Interviewer: The target is deoxyuridine 5'-triphosphate nucleotidohydrolase from Francisella tularensis subsp. holarctica.

Target sequence: MKVELKILNKELIKELPGYATEGSAAIDLRACISESIYLKSGECKLIATGIAINIANPNYAAMILPRSGLGHKKGLVLGNGTGLIDSDYQGELMVSCFNRSQETIEIEPLMRFAQLVIVPVVQANFEIVEDFSQQSVRATGGFGHTGV

Starting minibinder sequence: MTFKEQLNEQIEKYRKEFVGKDENGEQMYRGAKSILDNSPEQAEKNLQYYIDNFGGILTEEALSAAESILQWIKDYVAQ

Modelled complex:
Amino acid sequence: MKVELKILNKELIKELPGYATEGSAAIDLRACISESIYLKSGECKLIATGIAINIANPNYAAMILPRSGLGHKKGLVLGNGTGLIDSDYQGELMVSCFNRSQETIEIEPLMRFAQLVIVPVVQANFEIVEDFSQQSVRATGGFGHTGV
Amino acid sequence: MTFKEQLNEQIEKYRKEFVGKDENGEQMYRGAKSILDNSPEQAEKNLQYYIDNFGGILTEEALSAAESILQWIKDYVAQ
């Protein structure tokens, strides 16, 4: 599928984002900053990526996720959990960076500090009911002893 | 004045609430400036996203400023 990508800072962003391999689920996001930002233990700082996207198709969304190596080893995670990007969002992608470790984390200019995944989504039609029309047959697989 | 010029005036009106000792406010200010080339409707959606997703890490002053700018955009769209 086609997703439009706009480079908002051509002074800093010289390399086009792309999938590393045919099997890659995500592209890397890079810190679009001119000098290092330091996160103390427990700090949360907003860092711009220098790019924007336009998914345009409402059957898809994007998610911003932490990179597993940075999250596991360094404690760099997202302060808002997961960034959900709607198909009609066209603003600069920003990452809320949270340091859950006890050490200061340096985020260097152009460091790959998060990742972006395009995912299929479904907008449901919710029907409000008092009771479900069908009960799950998997609620209990057999009879346990009831009673005394 | 164009929508872009008017929106920039609104953002600059609140510059002190974003720019200062708080780096999160500085990034939010950058985010607000990134919507200057958007249509009014798109600018509304993009700024609403920033508030919904990042408002919790802003100072009360920066959050209030962002909400005021959003309301100004909503009023502009409604004209």

Designer: All structures and effects of mutations here are inferred from computational predictions rather than measured.

Interviewer: The first trial is N38H. Is it deleterious, neutral or advantageous for binding?

Designer: It is predicted to be slightly advantageous. Asn38, in a binder loop, has no steady contact with the target, whereas histidine rests against target Gln90. The ring probably offers a broader surface to that loop residue. This design becomes the current lead.

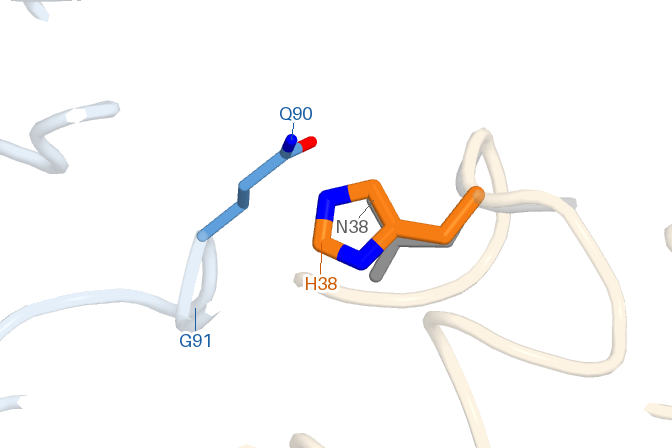
N38H near target Gln90 and Gly91, with the old side chain gray, the new one orange and target residues blue. Each close-up shows one of several predicted models, with close polar atoms joined by dashes; the description keeps to bonds found in a majority of the models.

Interviewer: After R30W, does binding go down, go up or stay level?

Designer: Predicted binding goes far down. Arg30, in the binder's second helix, forms a salt bridge with target Glu92, hydrogen-bonds to the backbone of target Cys32 and lies against target Ala48. With tryptophan, the binder cannot be placed reliably. A bulky, largely nonpolar ring may suit these polar partners poorly. Arg30 stays.

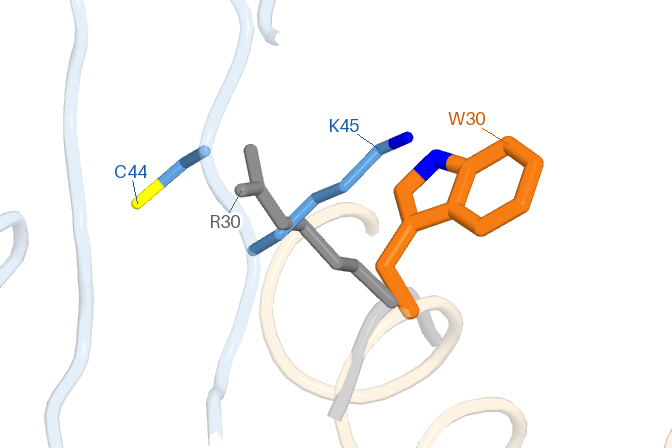
R30W with target Cys44 and Lys45, the old binder laid onto the new pose.

Interviewer: What would you expect from R30H?

Designer: Expect roughly unchanged binding. Histidine gives up arginine's contacts but hydrogen-bonds to target Glu92, while hydrogen bonds elsewhere rearrange. This suggests that a polar partner for the glutamate can suffice without a full salt bridge. The current lead keeps Arg30.

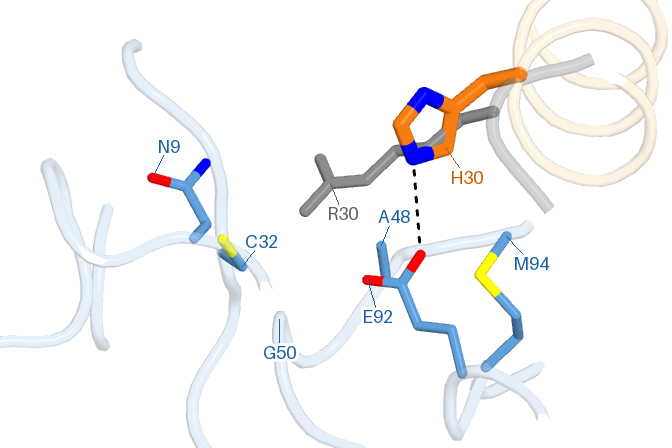
R30H among target Cys32, Ala48, Glu92 and Met94.

Interviewer: Up, down or flat: binding after R30I, N46M and Y49F together?

Designer: Down, in the prediction. Each mutation removes a polar group. Besides the contacts of binder Arg30, the design gives up side chains in its third helix that hydrogen-bond to the target backbone: Asn46 to target Gln90, and Tyr49 to target Leu84. No dependable pose emerges, and the blame cannot be pinned on any one mutation. None is kept.

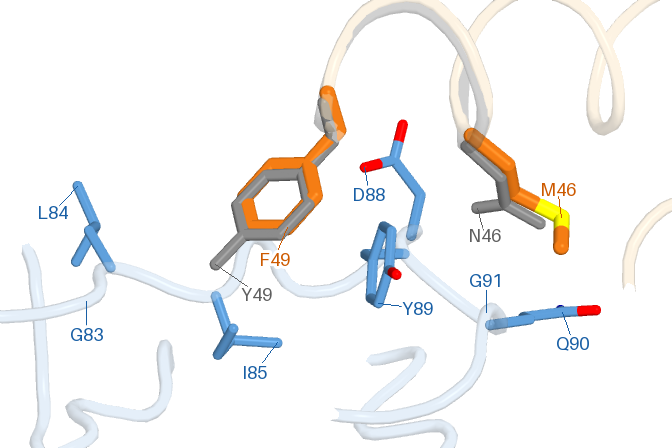
N46M and Y49F beside target Leu84, Ile85, Tyr89, Gln90 and Gly91.

Interviewer: Would ordering N46D, Y49R and W72F together give me a better or worse binder than I have now?

Designer: A better binder, as modelled. Binder Asp46 keeps asparagine's hydrogen bond to the backbone of target Gln90 and lies along the target loop from Tyr89 to Gly91. Binder Arg49 loses tyrosine's contacts with target Leu84 and Ile85, but stays against target Tyr89 and forms salt bridges with target Asp86 and Asp88, a natural match for an acidic patch. Position 72, in the binder's fourth helix, has no steady target contact before or after. The gain belongs to the set, and all three enter the current lead.

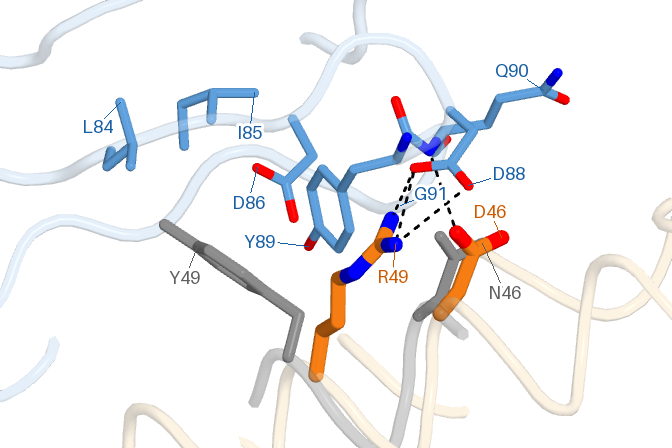
N46D and Y49R with target Asp86, Asp88, Tyr89 and Gln90.

Interviewer: Tighter or looser binding after D46N?

Designer: Much looser, by prediction. Binder Asp46 sits against target Tyr89, Gln90 and Gly91, and restoring asparagine leaves no convincing pose. Aspartate therefore matters in this design, although asparagine served earlier. Perhaps its charge balances or positions binder Arg49, about a helical turn away. Asp46 stays.

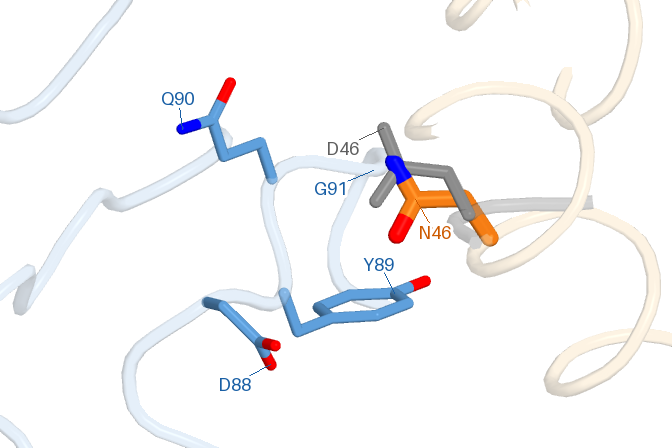
D46N beside target Asp88, Tyr89, Gln90 and Gly91.

Interviewer: Is the combination of K16E, E41G and S64E advantageous, neutral or deleterious?

Designer: It is predicted to be neutral. These positions lie in the binder's first, third and fourth helices, and none holds a steady target contact with either side chain. That probably explains why the changes in charge matter so little. They are not carried forward.

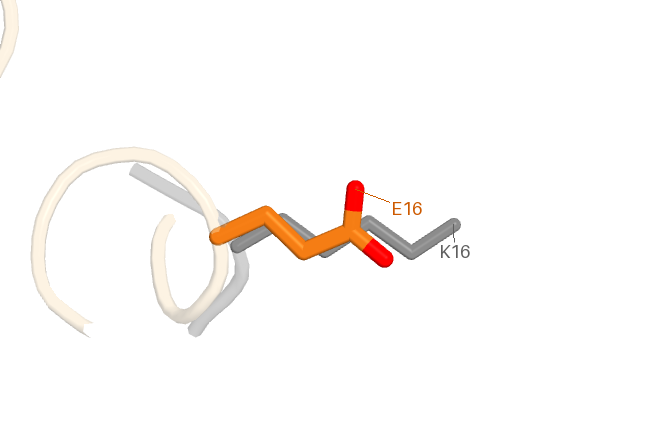
K16E, with no target residue close enough to be drawn.

Interviewer: After S34Y, which way does binding go?

Designer: Predicted binding goes up. Ser34, in the binder's second helix, hydrogen-bonds to the backbone of target Glu92. Tyrosine trades that bond for packing against target Leu8 and Glu92, plausibly covering more surface. Elsewhere, binder Asp46 gains a hydrogen bond to the backbone of target Gly91, while binder Gln27 lets go of target Ile47 and Ala48. Tyr34 joins the current lead.

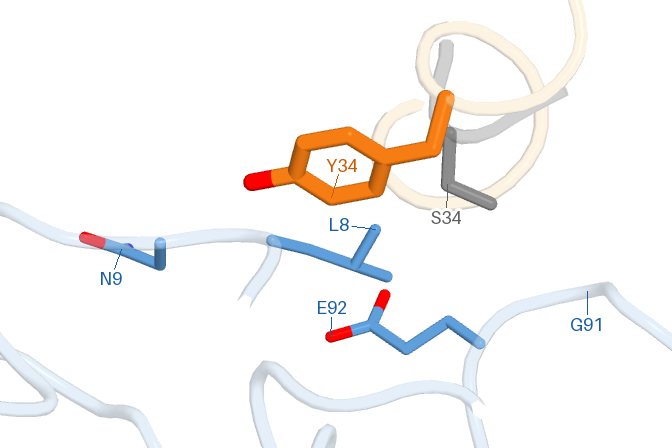
S34Y with target Leu8, Asn9, Gly91 and Glu92.

Interviewer: What would you expect if Y50L were applied?

Designer: Expect stronger binding, probably. Tyr50, in the binder's third helix, leans on target Met94, whereas leucine settles against target Tyr89. A smaller hydrophobic side chain may let the helices seat more comfortably. Consistent with that, binder Met28 now reaches target Leu46, binder Asn24 hydrogen-bonds to the backbone of target Cys44, and binder Tyr34 hydrogen-bonds to target Lys6. The current lead takes Leu50.

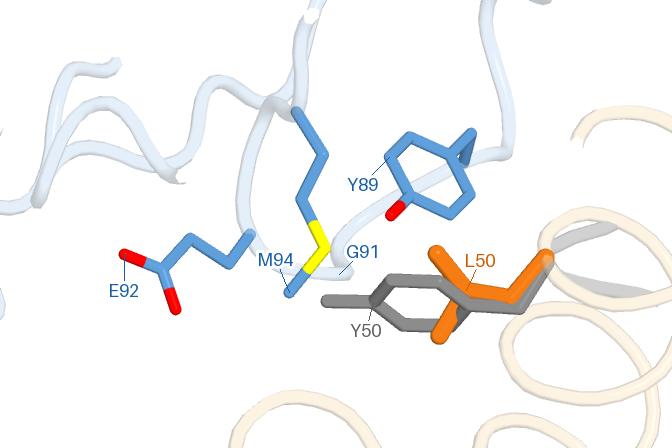
Y50L near target Tyr89, Gly91, Glu92 and Met94.

Interviewer: Up, down or flat after Y34D?

Designer: Flat, as computed. Binder Tyr34 spreads over target Lys6, Leu8, Ala52, Gly91 and Glu92. Aspartate keeps the packing with target Leu8 and hydrogen-bonds to the backbone of target Glu92, which may offset the lost surface. The current lead is unchanged.

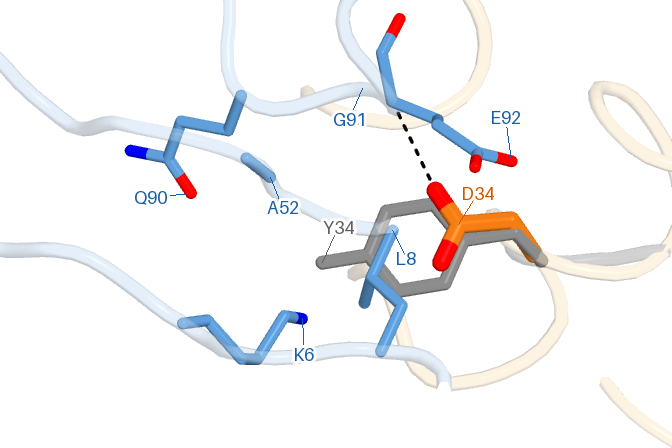
Y34D among target Lys6, Leu8, Ala52 and Glu92.

Interviewer: Would ordering Y34S give me a better, worse or equivalent binder?

Designer: An equivalent binder is predicted. Serine loses the ring's broad contacts, but touches target Glu92 and regains the hydrogen bond to its backbone. Tyrosine outperforms serine before Y50L and only matches it afterward, so its advantage seems to depend on the rest of the interface. Tyr34 is retained.

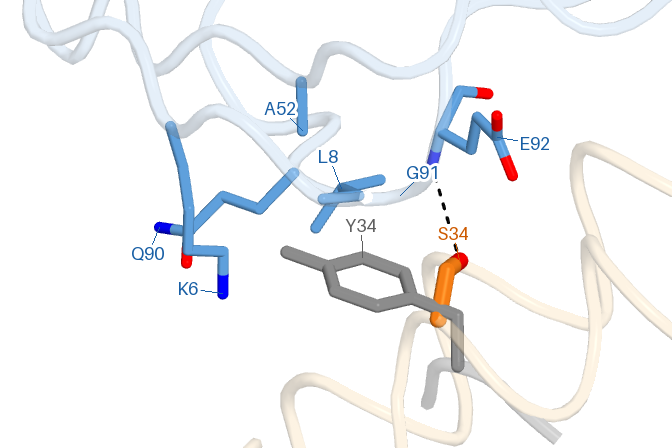
Y34S among target Lys6, Leu8, Ala52 and Glu92.

Interviewer: Tighter or looser after H38N?

Designer: Looser, according to the prediction. Binder His38 rests on target Gln90, and asparagine fails to hold that contact. Other contacts shift in both directions, but the result agrees with the first trial and supports a role for the ring in this loop. His38 stays.

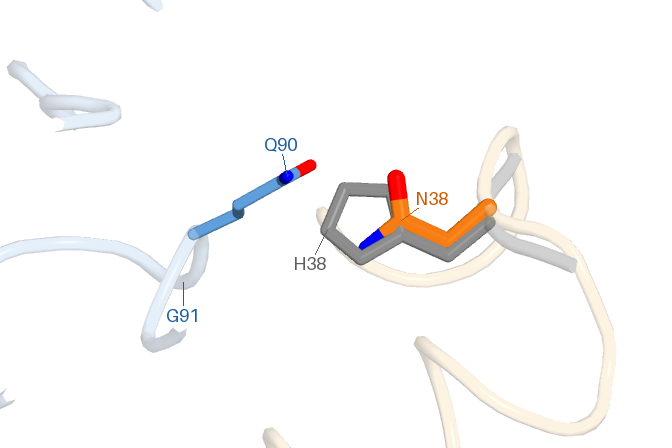
H38N beside target Gln90 and Gly91.

Interviewer: Is F54S deleterious, neutral or advantageous?

Designer: It is predicted to be strongly deleterious. Phe54, in the binder's third helix, covers Leu46, Met94 and Ser96 on the target's strands. Of these, serine reaches only Leu46, probably leaving a largely hydrophobic patch poorly covered. New contacts from binder Asn53 to target Gly81 and Thr82 do not make up for it. The current lead keeps Phe54.

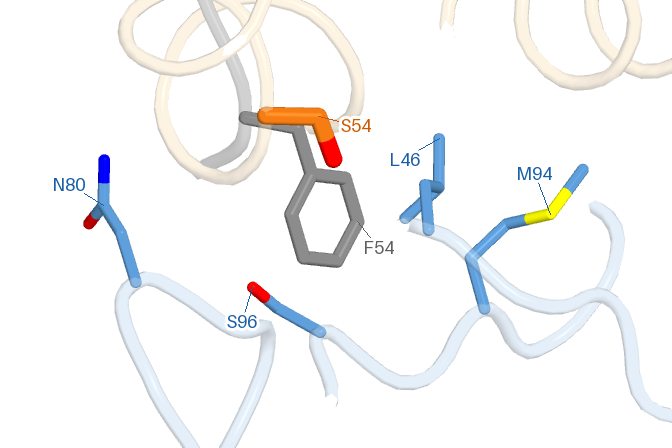
F54S with target Leu46, Asn80, Met94 and Ser96.

Interviewer: After Q27V, does binding go down, go up or stay level?

Designer: It stays level in the prediction. Gln27, in the binder's second helix, lies against target Leu46. Valine does the same and also touches target Met94, so glutamine's amide appears dispensable at this stage. The added hydrophobic contact brings no clear benefit, and Gln27 remains.

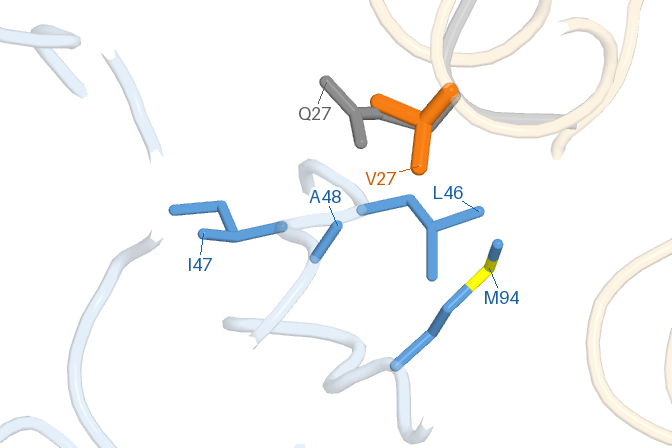
Q27V near target Leu46, Ile47, Ala48 and Met94.

Interviewer: What would you expect from N24W?

Designer: Expect much weaker binding. Asn24, in the binder's second helix, hydrogen-bonds to the backbone of target Cys44 and Leu46 and nestles against target Lys45 and Leu46. A small amide can both donate and accept hydrogen bonds along a strand. Tryptophan cannot reproduce that pattern and may be too large, though its pose is too uncertain to show this. Asn24 stays.

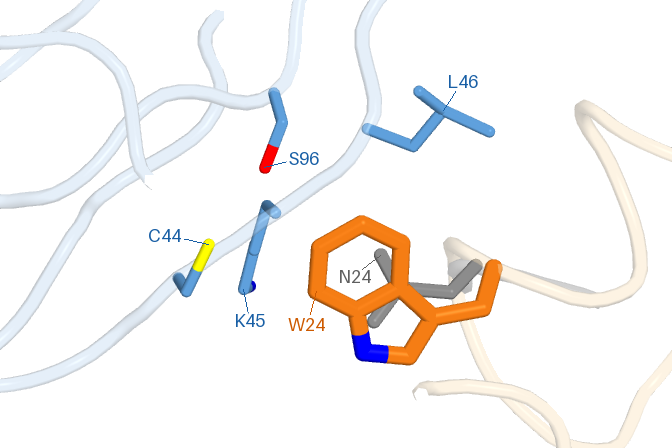
N24W with target Cys44, Lys45, Leu46 and Ser96.

Interviewer: Up, down or flat after G31L?

Designer: Far down, as modelled. Gly31, in the binder's second helix, only grazes target Met94. Leucine presses against target Glu92 and Met94, but binder Glu23 loses its packing with target Lys45, and binder Asn24 and Met28 lose theirs with target Leu46. The added bulk probably displaces a helix that glycine allows to lie close. Gly31 is kept.

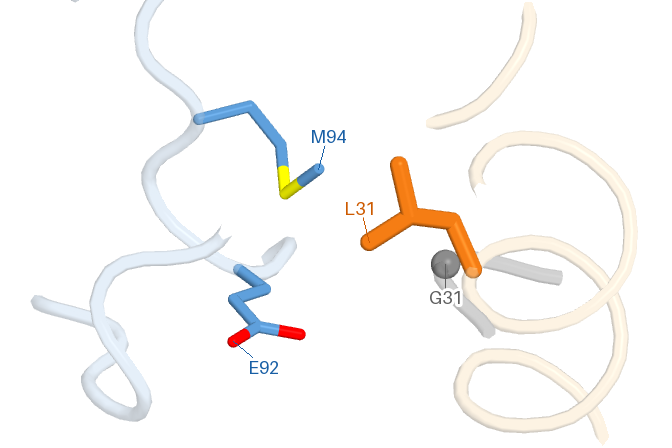
G31L beside target Glu92 and Met94.

Interviewer: Would ordering D46L give me a better or worse binder?

Designer: A far worse binder, by prediction. Binder Asp46 hydrogen-bonds to the backbone of target Gln90 and Gly91. Leucine has a similar branched shape but neither the charge nor the oxygens to accept those bonds, a likely reason that no reliable pose appears. The mutation is dropped.

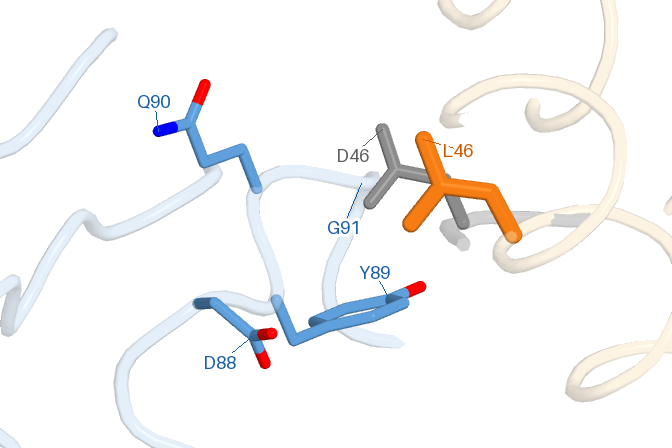
D46L near target Asp88, Tyr89, Gln90 and Gly91.

Interviewer: Tighter or looser after Q27W?

Designer: Much looser is the prediction. Where binder Gln27 touches target Leu46, tryptophan also reaches target Ile33, Ile37, Ile47 and Ala48, and hydrogen-bonds to the backbone of that leucine. However, binder Glu23, Asn24 and Met28 lose packing, and Glu23 ends up near the like charge of target Glu43. Since valine is tolerated, I infer that the large ring makes its contacts at its neighbors' expense. Gln27 stays.

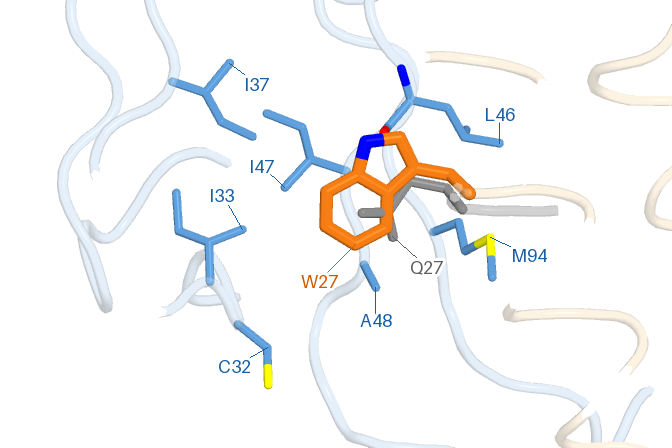
Q27W among target Ile33, Ile37, Leu46, Ile47 and Ala48.

Interviewer: With Tyr34 and Leu50 now in the binder, is D46N advantageous, neutral or deleterious?

Designer: Strongly deleterious again, as computed. Asparagine merely brushes target Tyr89 and loses aspartate's hydrogen bonds to the backbone of target Gln90 and Gly91. Farther away, binder Arg30 loses its bond to target Cys32. The two side chains are nearly the same size, which points to charge or hydrogen-bond acceptance as the need in these Arg49 designs. The current lead keeps Asp46.

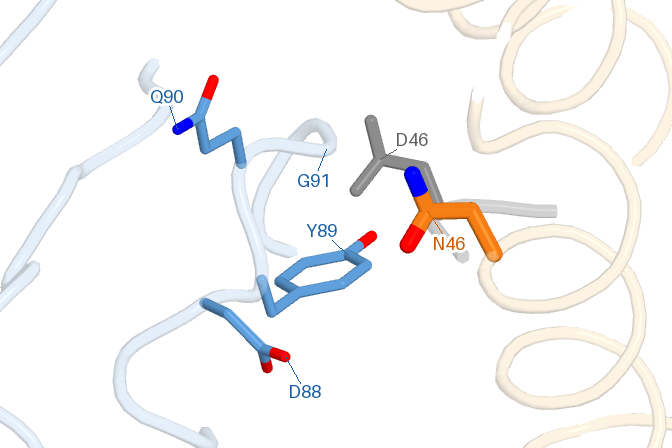
D46N with target Asp88, Tyr89, Gln90 and Gly91.

Interviewer: Which design is best overall?

Designer: The one from the Y50L trial, carrying S34Y, N38H, N46D, Y49R, Y50L and W72F. It is predicted to bind far better than the start, with moderate confidence in the modelled interface.

Final sequence: MTFKEQLNEQIEKYRKEFVGKDENGEQMYRGAKYILDHSPEQAEKDLQRLIDNFGGILTEEALSAAESILQFIKDYVAQ

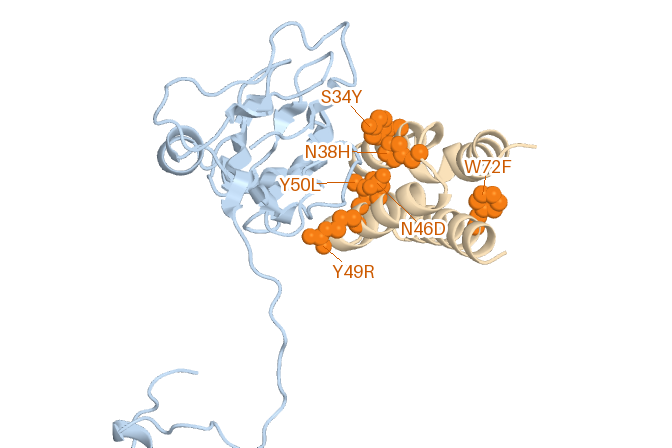
The whole final complex, with the target pale blue, the binder pale orange and the side chains that differ from the start as orange spheres.

Interviewer: What does this target want from a binder?

Designer: Along the target loop from Asp86 to Gly91, the predictions favor binder Asp46 to accept backbone hydrogen bonds, His38 against target Gln90, and a compact hydrophobic Leu50 against target Tyr89. Binder Lys45 and Arg49 supply positive charges for target Asp88 and Asp86, though neither is varied alone.

On the target's strands, they favor a large hydrophobic side chain, binder Phe54, over target Leu46 and Met94, and a small amide, binder Asn24, against the backbone. Target Glu92 appears to want a polar partner at binder position 30, either arginine or histidine. Binder position 34 is more forgiving, accepting tyrosine, serine or aspartate in the final setting, and position 27 accepts glutamine or valine.

The predictions disfavor replacing binder Asp46 with asparagine or leucine once Arg49 is present, and shrinking Phe54 to serine. They also disfavor crowding the binder's second helix with tryptophan at 24, 27 or 30, or leucine in place of Gly31. Extra contacts from one side chain are not expected to help when they cost its neighbors their fit.